User: The target is a DUF3617 family protein from Comamonas.

Target sequence: MERQMKTGIRPAPAILVYLSVLSCVSPAKAQSENPFIGKWTATWENKDGRSLQANVVITEAGGTWQTLAQRKLDPCVGKEAQLEIKSVSPKEMRFTARHSEALMGCKDTNIKMQMQPDGTVTGSRGQDEMRFTKN

Starting minibinder: GREEIFEEFLAYIKREAGPQTAMFIRNMEPPLIVELAKRNPEEVLEEFDDIFYDEGISRRTRRRLRRRVRRFVEALLAA

The two are predicted to dock like this:
Amino acid sequence: MERQMKTGIRPAPAILVYLSVLSCVSPAKAQSENPFIGKWTATWENKDGRSLQANVVITEAGGTWQTLAQRKLDPCVGKEAQLEIKSVSPKEMRFTARHSEALMGCKDTNIKMQMQPDGTVTGSRGQDEMRFTKN
Amino acid sequence: GREEIFEEFLAYIKREAGPQTAMFIRNMEPPLIVELAKRNPEEVLEEFDDIFYDEGISRRTRRRLRRRVRRFVEALLAA
Repeated sequence: MERQMKTGIRPAPAILVYLSVLSCVSPAKAQSENPFIGKWTATWENKDGRSLQANVVITEAGGTWQTLAQRKLDPCVGKEAQLEIKSVSPKEMRFTARHSEALMGCKDTNIKMQMQPDGTVTGSRGQDEMRFTKN
Repeated sequence: GREEIFEEFLAYIKREAGPQTAMFIRNMEPPLIVELAKRNPEEVLEEFDDIFYDEGISRRTRRRLRRRVRRFVEALLAA
């Protein structure tokens, strides 16, 4: 909308009309719709029943996953991996922990978090079931 | 010495468990393996078994791998 030809056409009316068009909904507020945002402790068990844990931080843009030292020789423990959010709904969140980007040779993992009717949050990593406790 | 022992072990793991598992283990530090083995050699075997399990290796293959890990640990300690 700019200056229309040279004969006294003023952009003021066009400016007013232009300004009124900007009332569209902005997706920038998706943060308020992700119930999983926060700090969590993920807990699961290995095949021998030993408890394993991770510190998990979920933000609007992603977050971090840090497996706690449960295996002293595991070079991937203690490394902070970035989270890539795949999907979010009121009851479920899926993301990938990018362990291979933290250290070559570590494997990315796909995680599902699910809010249960009783308010607890459970999840899975492949075949392994997990529990998420909010800090 | 220990470097040759570790490289021979990695070559075995690559053949028997695959290149991804070998790459994971290559990131380990042999001095830490020796330190833990001196205090608790069975803990070293358990940690390797957990790694192989997480890599999807069958129980039959993990039992064979465990025997090889034991020889590897013994060789590191003797060097």

All structures and binding outcomes here are computed, not measured. What does the binder edit E29L do?

Model: It is predicted to weaken binding greatly. The binder's loop residue Glu29 has no consistent target contact, yet with leucine there the binder cannot be placed reliably. The contacts don't explain why.

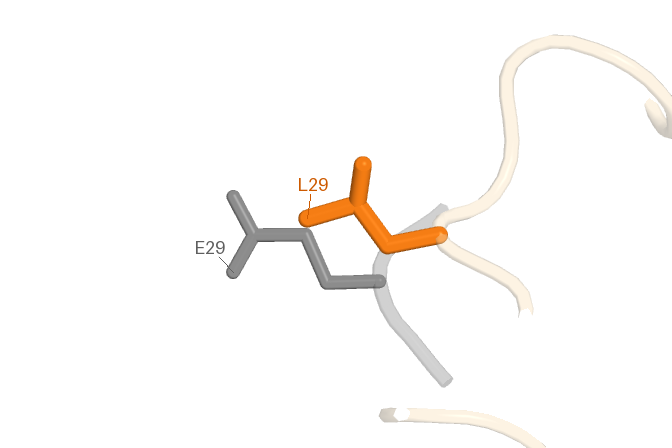
E29L, with the old side chain gray and the new one orange; target residues, blue in close-ups, are too distant to appear. Here and below, any dashes link polar atoms that lie close in one sampled model; the text follows the consensus of the predictions, so the two can differ.

User: What about F24R with N40D?

Model: The pair is predicted to strengthen binding and becomes the running best. In binder helix 2, Phe24 rests against the target's Asp74, Pro75 and Cys76. Arg24 keeps the Cys76 contact and forms a salt bridge with Asp74, plausibly a better match for that acid. Binder loop position 40 has no lasting contact either way, but this variant doesn't separate the edits.

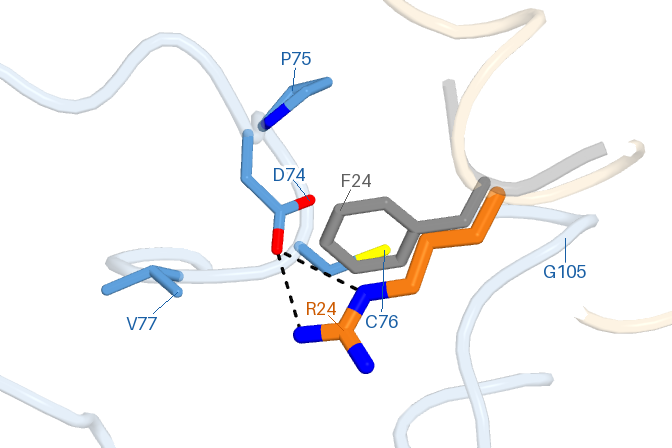
F24R beside target Asp74, Pro75 and Cys76.

User: How does I33L fare on that background?

Model: It is predicted to be tolerated, with no clear gain, so Ile33 stays. Both side chains reach from helix 3 to target Leu73, preserving a hydrophobic contact.

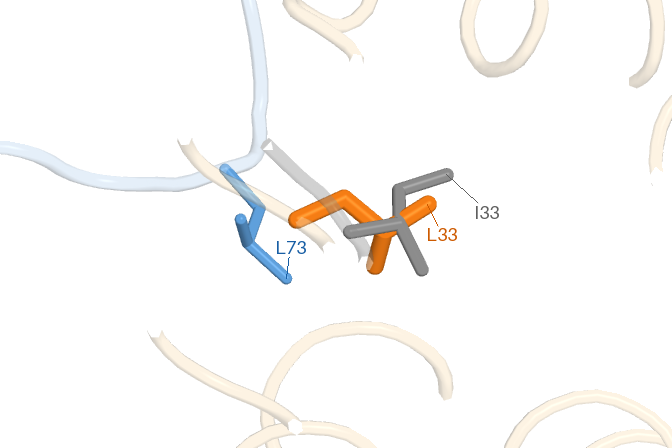
I33L beside target Leu73.

User: And N27Y together with D50F?

Model: This variant is predicted to destabilize the complex severely. In binder helix 2, Tyr27 still touches target Pro75 and Leu103 but lacks asparagine's hydrogen bond to the target's Met104 backbone. In helix 4, Phe50 trades a salt bridge with target Lys47 for contact with target Asn46 and Leu52. Either polar loss could matter.

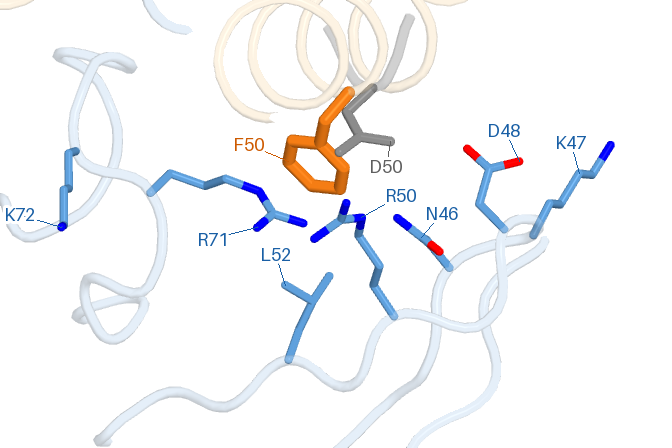
D50F among target Asn46, Lys47, Asp48 and Leu52.

User: What happens with Y53R?

Model: Binding is predicted to weaken sharply. Tyr53 in binder helix 4 lies against target Lys47 and Gln127. Arginine gains a salt bridge to target Asp48, but the binder's Glu46 and Asp49 lose theirs to Lys47. An added positive charge may disturb the acids gathered around that lysine.

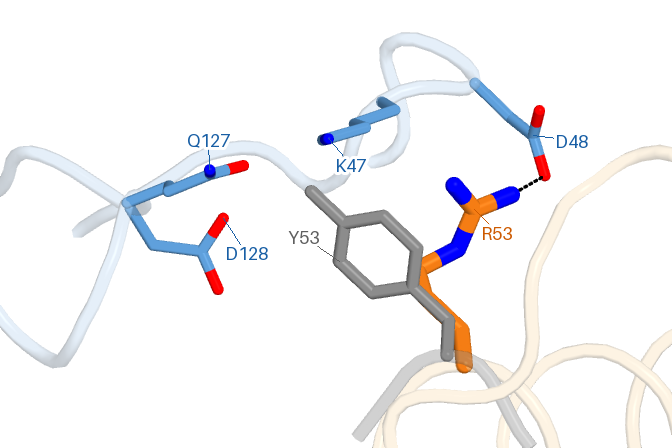
Y53R near target Lys47, Asp48 and Gln127.

User: What does R2V do?

Model: It is predicted to be advantageous and joins F24R and N40D in the running best. Neither arginine nor valine at this helix 1 position keeps in touch with the target, so the contacts leave the gain unexplained.

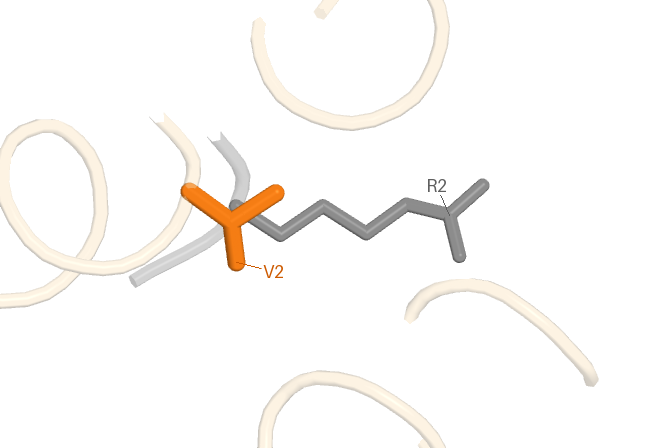
R2V, with no target residue near enough to show.

User: How about R24N?

Model: This edit is predicted to weaken binding. The binder's Asn24 makes a backbone-to-backbone hydrogen bond with target Gly105, but gives up the salt bridge to target Asp74 and the contact with Cys76. A short, neutral side chain seems unable to replace arginine here.

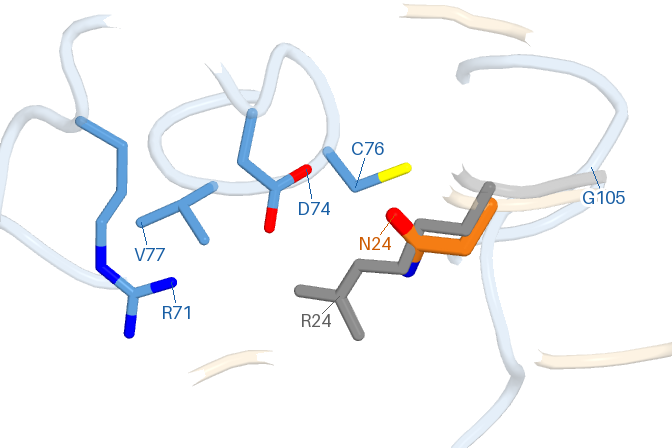
R24N near target Asp74, Cys76 and Gly105.

User: And D50T?

Model: It is predicted to be very damaging. The binder's Thr50 hydrogen-bonds to target Arg71 but lacks aspartate's salt bridge to target Lys47. Arg71 also switches its salt bridge from binder Asp54 to Glu47. Both replacements at position 50 remove an acid, suggesting that the charge is useful despite target Asp48 nearby.

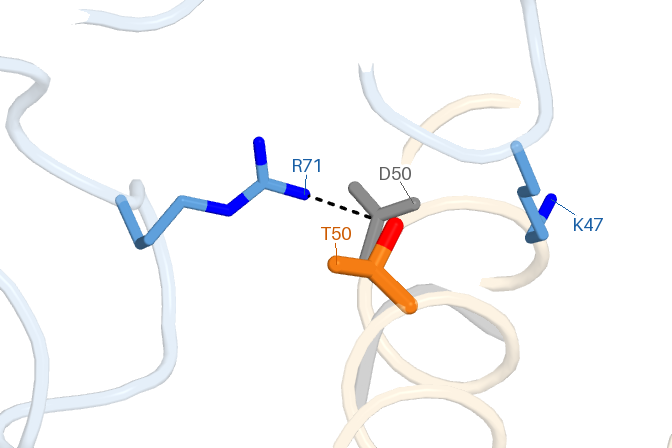
D50T with target Lys47 and Arg71.

User: What comes of R24Y?

Model: Tyrosine is predicted to destabilize the complex greatly. It spreads over the target's Asp74, Pro75, Cys76 and Cys106, with a hydrogen bond replacing the Asp74 salt bridge. Binder Tyr53 also loses its hydrogen bond to target Asp128. Broader contact apparently doesn't repay those losses.

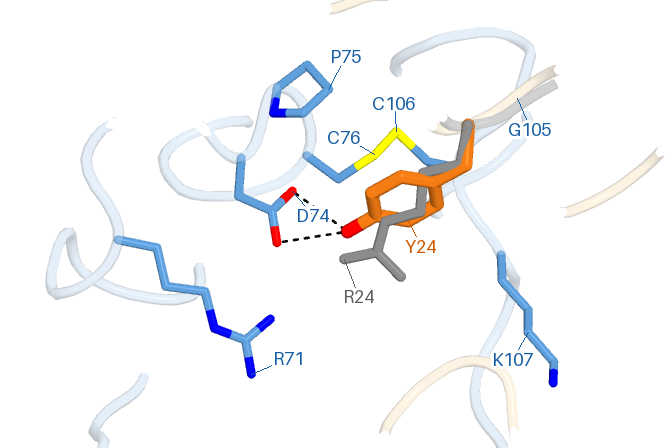
R24Y among target Asp74, Pro75, Cys76 and Cys106.

User: What about I51L?

Model: It is predicted to stabilize the complex and is carried into the running best. Both isomers touch target Asp74 from helix 4. With leucine, binder Met28 also reaches Asp74, and binder Arg24 no longer sits close to the positive target Arg71. The different branching may let these neighbours settle more favorably.

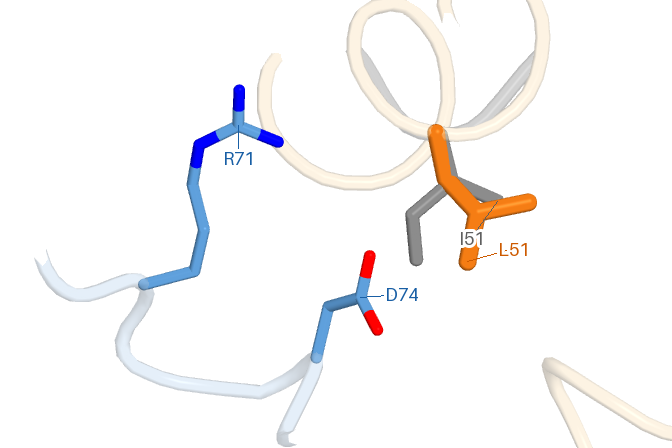
I51L beside target Arg71 and Asp74.

User: How does E43Y compare?

Model: Predicted binding is about unchanged, so Glu43 stays in binder helix 4. Tyrosine still leans on target Lys72, exchanging the salt bridge for a hydrogen bond to its backbone, and binder Leu32 now meets target Leu73. These changes may balance out.

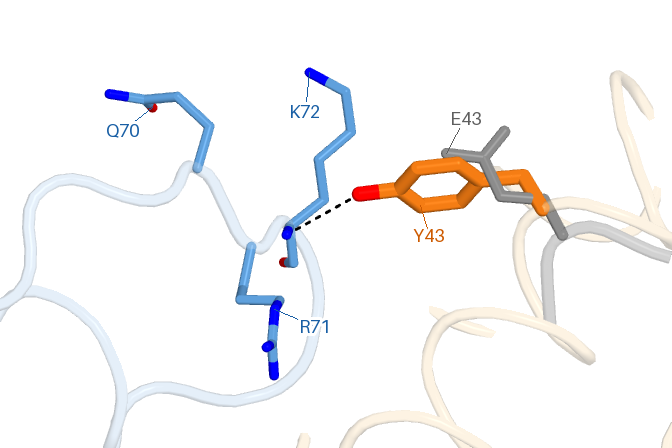
E43Y near target Gln70, Arg71 and Lys72.

User: And D54W?

Model: It is predicted to weaken binding substantially. Asp54 in binder helix 4 forms a salt bridge with target Arg71, whereas tryptophan lies against target Trp44 and Arg125. Binder Asp50 picks up a bridge to Arg71, but that seems not to offset the lost acid or the added bulk.

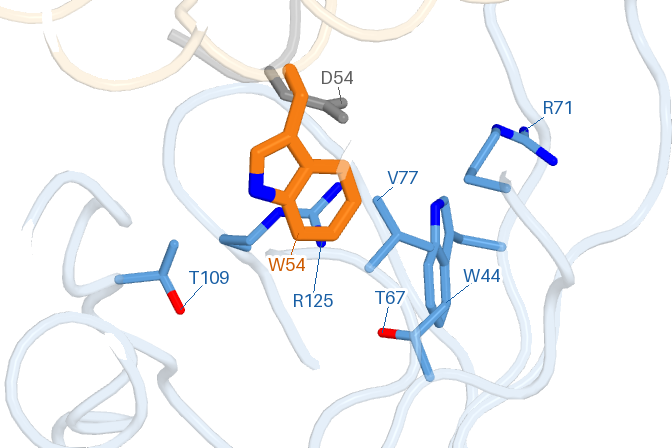
D54W with target Trp44, Arg71 and Arg125.

User: What do E47Y and D49W do together?

Model: They are predicted to be highly damaging. In binder helix 4, Glu47 hydrogen-bonds to the backbone of target Lys72 and Leu73, while Asp49 pairs with target Lys47. With both acids replaced by aromatics, no dependable binding arrangement emerges, and neither edit can be singled out.

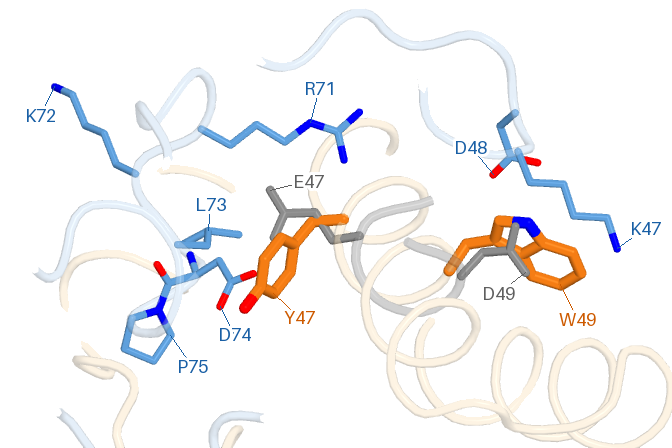
E47Y and D49W near target Lys47, Lys72 and Leu73.

User: How about L51D?

Model: This is predicted to destabilize the complex markedly. Binder Asp51 gains a salt bridge to target Arg71 but puts a negative charge beside target Asp74, where leucine made an uncharged contact. Repulsion is a plausible cost, and binder Met28 loses touch with Asp74 too.

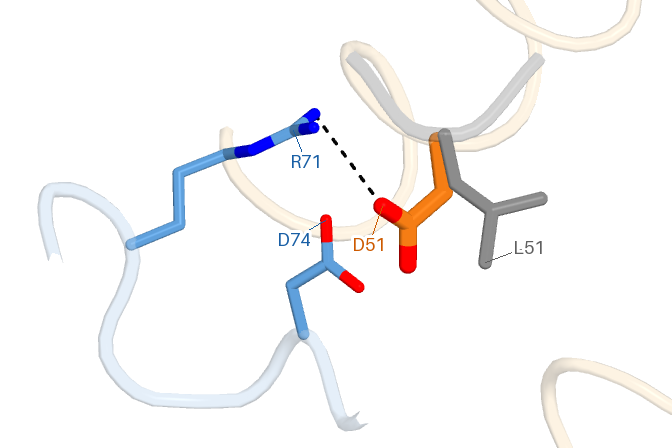
L51D beside target Arg71 and Asp74.

User: What about M23H with R24K?

Model: Binding is predicted to weaken greatly. In the running best, Met23 of helix 2 touches target Gly105, and Arg24 engages target Asp74 and Cys76. The variant cannot be positioned with any certainty, so its contacts and each edit's share are unknown.

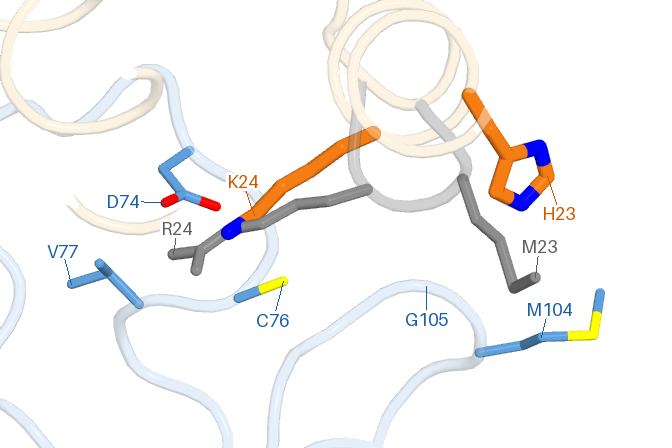
M23H and R24K near target Asp74, Cys76 and Gly105.

User: What does E47H do?

Model: It is predicted to be severely damaging. Binder Glu47 lies along target Arg71, Lys72 and Leu73, while histidine touches only Leu73 and loses the backbone hydrogen bonds. A carboxylate can accept bonds from neighbouring backbone NH groups, which the ring probably cannot match.

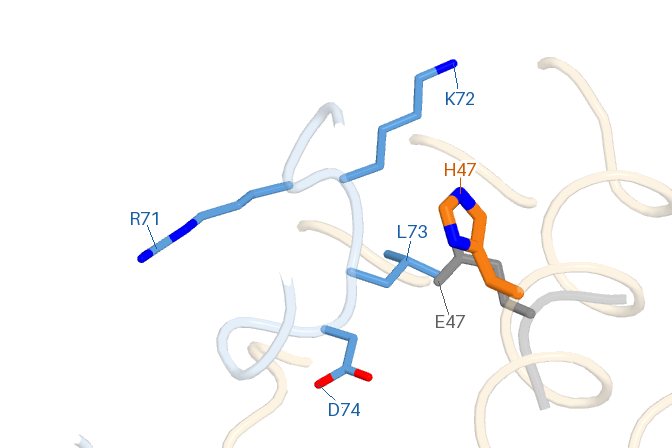
E47H alongside target Arg71, Lys72 and Leu73.

User: And E55D?

Model: The edit is predicted to be neutral, leaving Glu55 in binder helix 4. Both acids touch target Lys107 and hydrogen-bond to it through their own backbone, which may explain why length matters little.

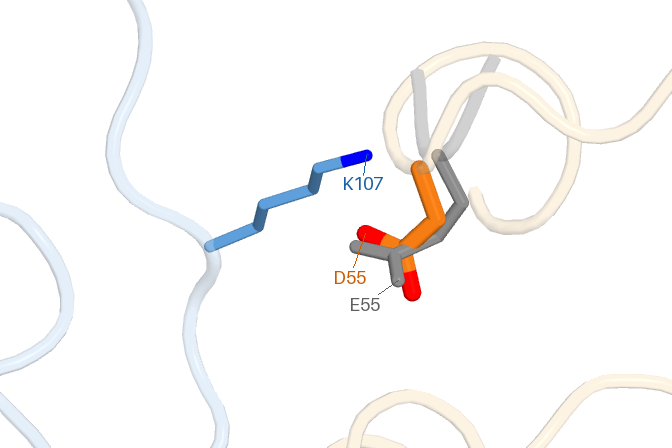
E55D beside target Lys107.

User: How does R24K fare alone?

Model: It is predicted to weaken binding sharply. Lysine keeps the salt bridge to target Asp74 and touches Pro75 and Cys76. However, binder Met28 loses contact with Asp74, and binder Leu36 and Glu43 no longer rest against target Lys72. Charge alone seems insufficient, and arginine's flat guanidinium group may support the surrounding fit.

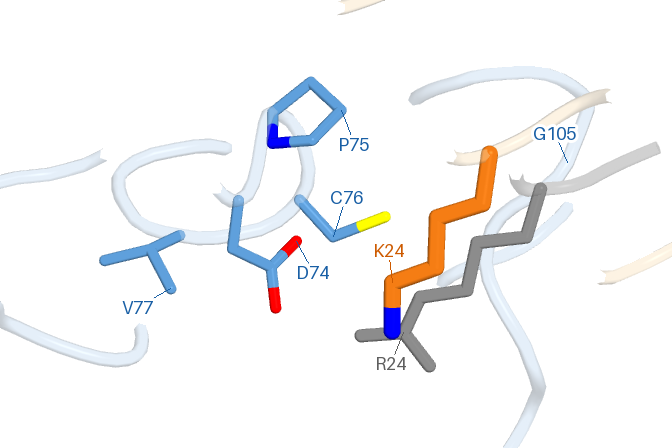
R24K near target Asp74, Pro75 and Cys76.

User: Which design is best overall?

Model: The one carrying R2V, F24R, N40D and I51L. Together these edits are predicted to strengthen binding greatly over the start, and the interface is modelled with confidence.

Final sequence: GVEEIFEEFLAYIKREAGPQTAMRIRNMEPPLIVELAKRDPEEVLEEFDDLFYDEGISRRTRRRLRRRVRRFVEALLAA

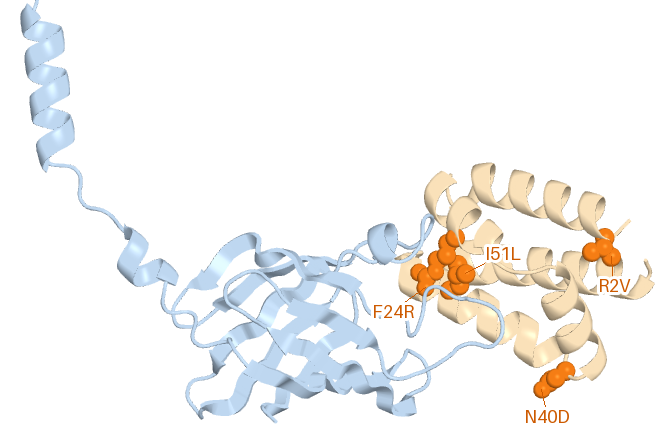
The final complex, with the target pale blue, the binder pale orange and the changed side chains as orange spheres.

User: What does this target want from a binder?

Model: The predictions favor close engagement of the target loop from Arg71 to Cys76. That means arginine at binder position 24 and leucine at 51 against target Asp74, and glutamate at 47 bonding to the loop's backbone. The binder's hydrophobic Met28, Ile33, Leu36 and Val44 surround target Leu73, while its Gln20 and Asn27 bond to the backbone of target Gly105 and Met104.

They also favor an acidic helix 4, with binder Glu46, Asp49 and Asp50 around target Lys47, binder Tyr53 alongside, and binder Asp54 facing target Arg71. Leucine at 33, tyrosine at 43 and aspartate at 55 appear tolerated.

They argue against replacing binder Arg24, even with lysine, removing the acids at 47, 50 or 54, or introducing aspartate at 51 or arginine at 53. Positions without steady contacts count too: the predictions prefer valine to arginine at 2, and glutamate to leucine at 29.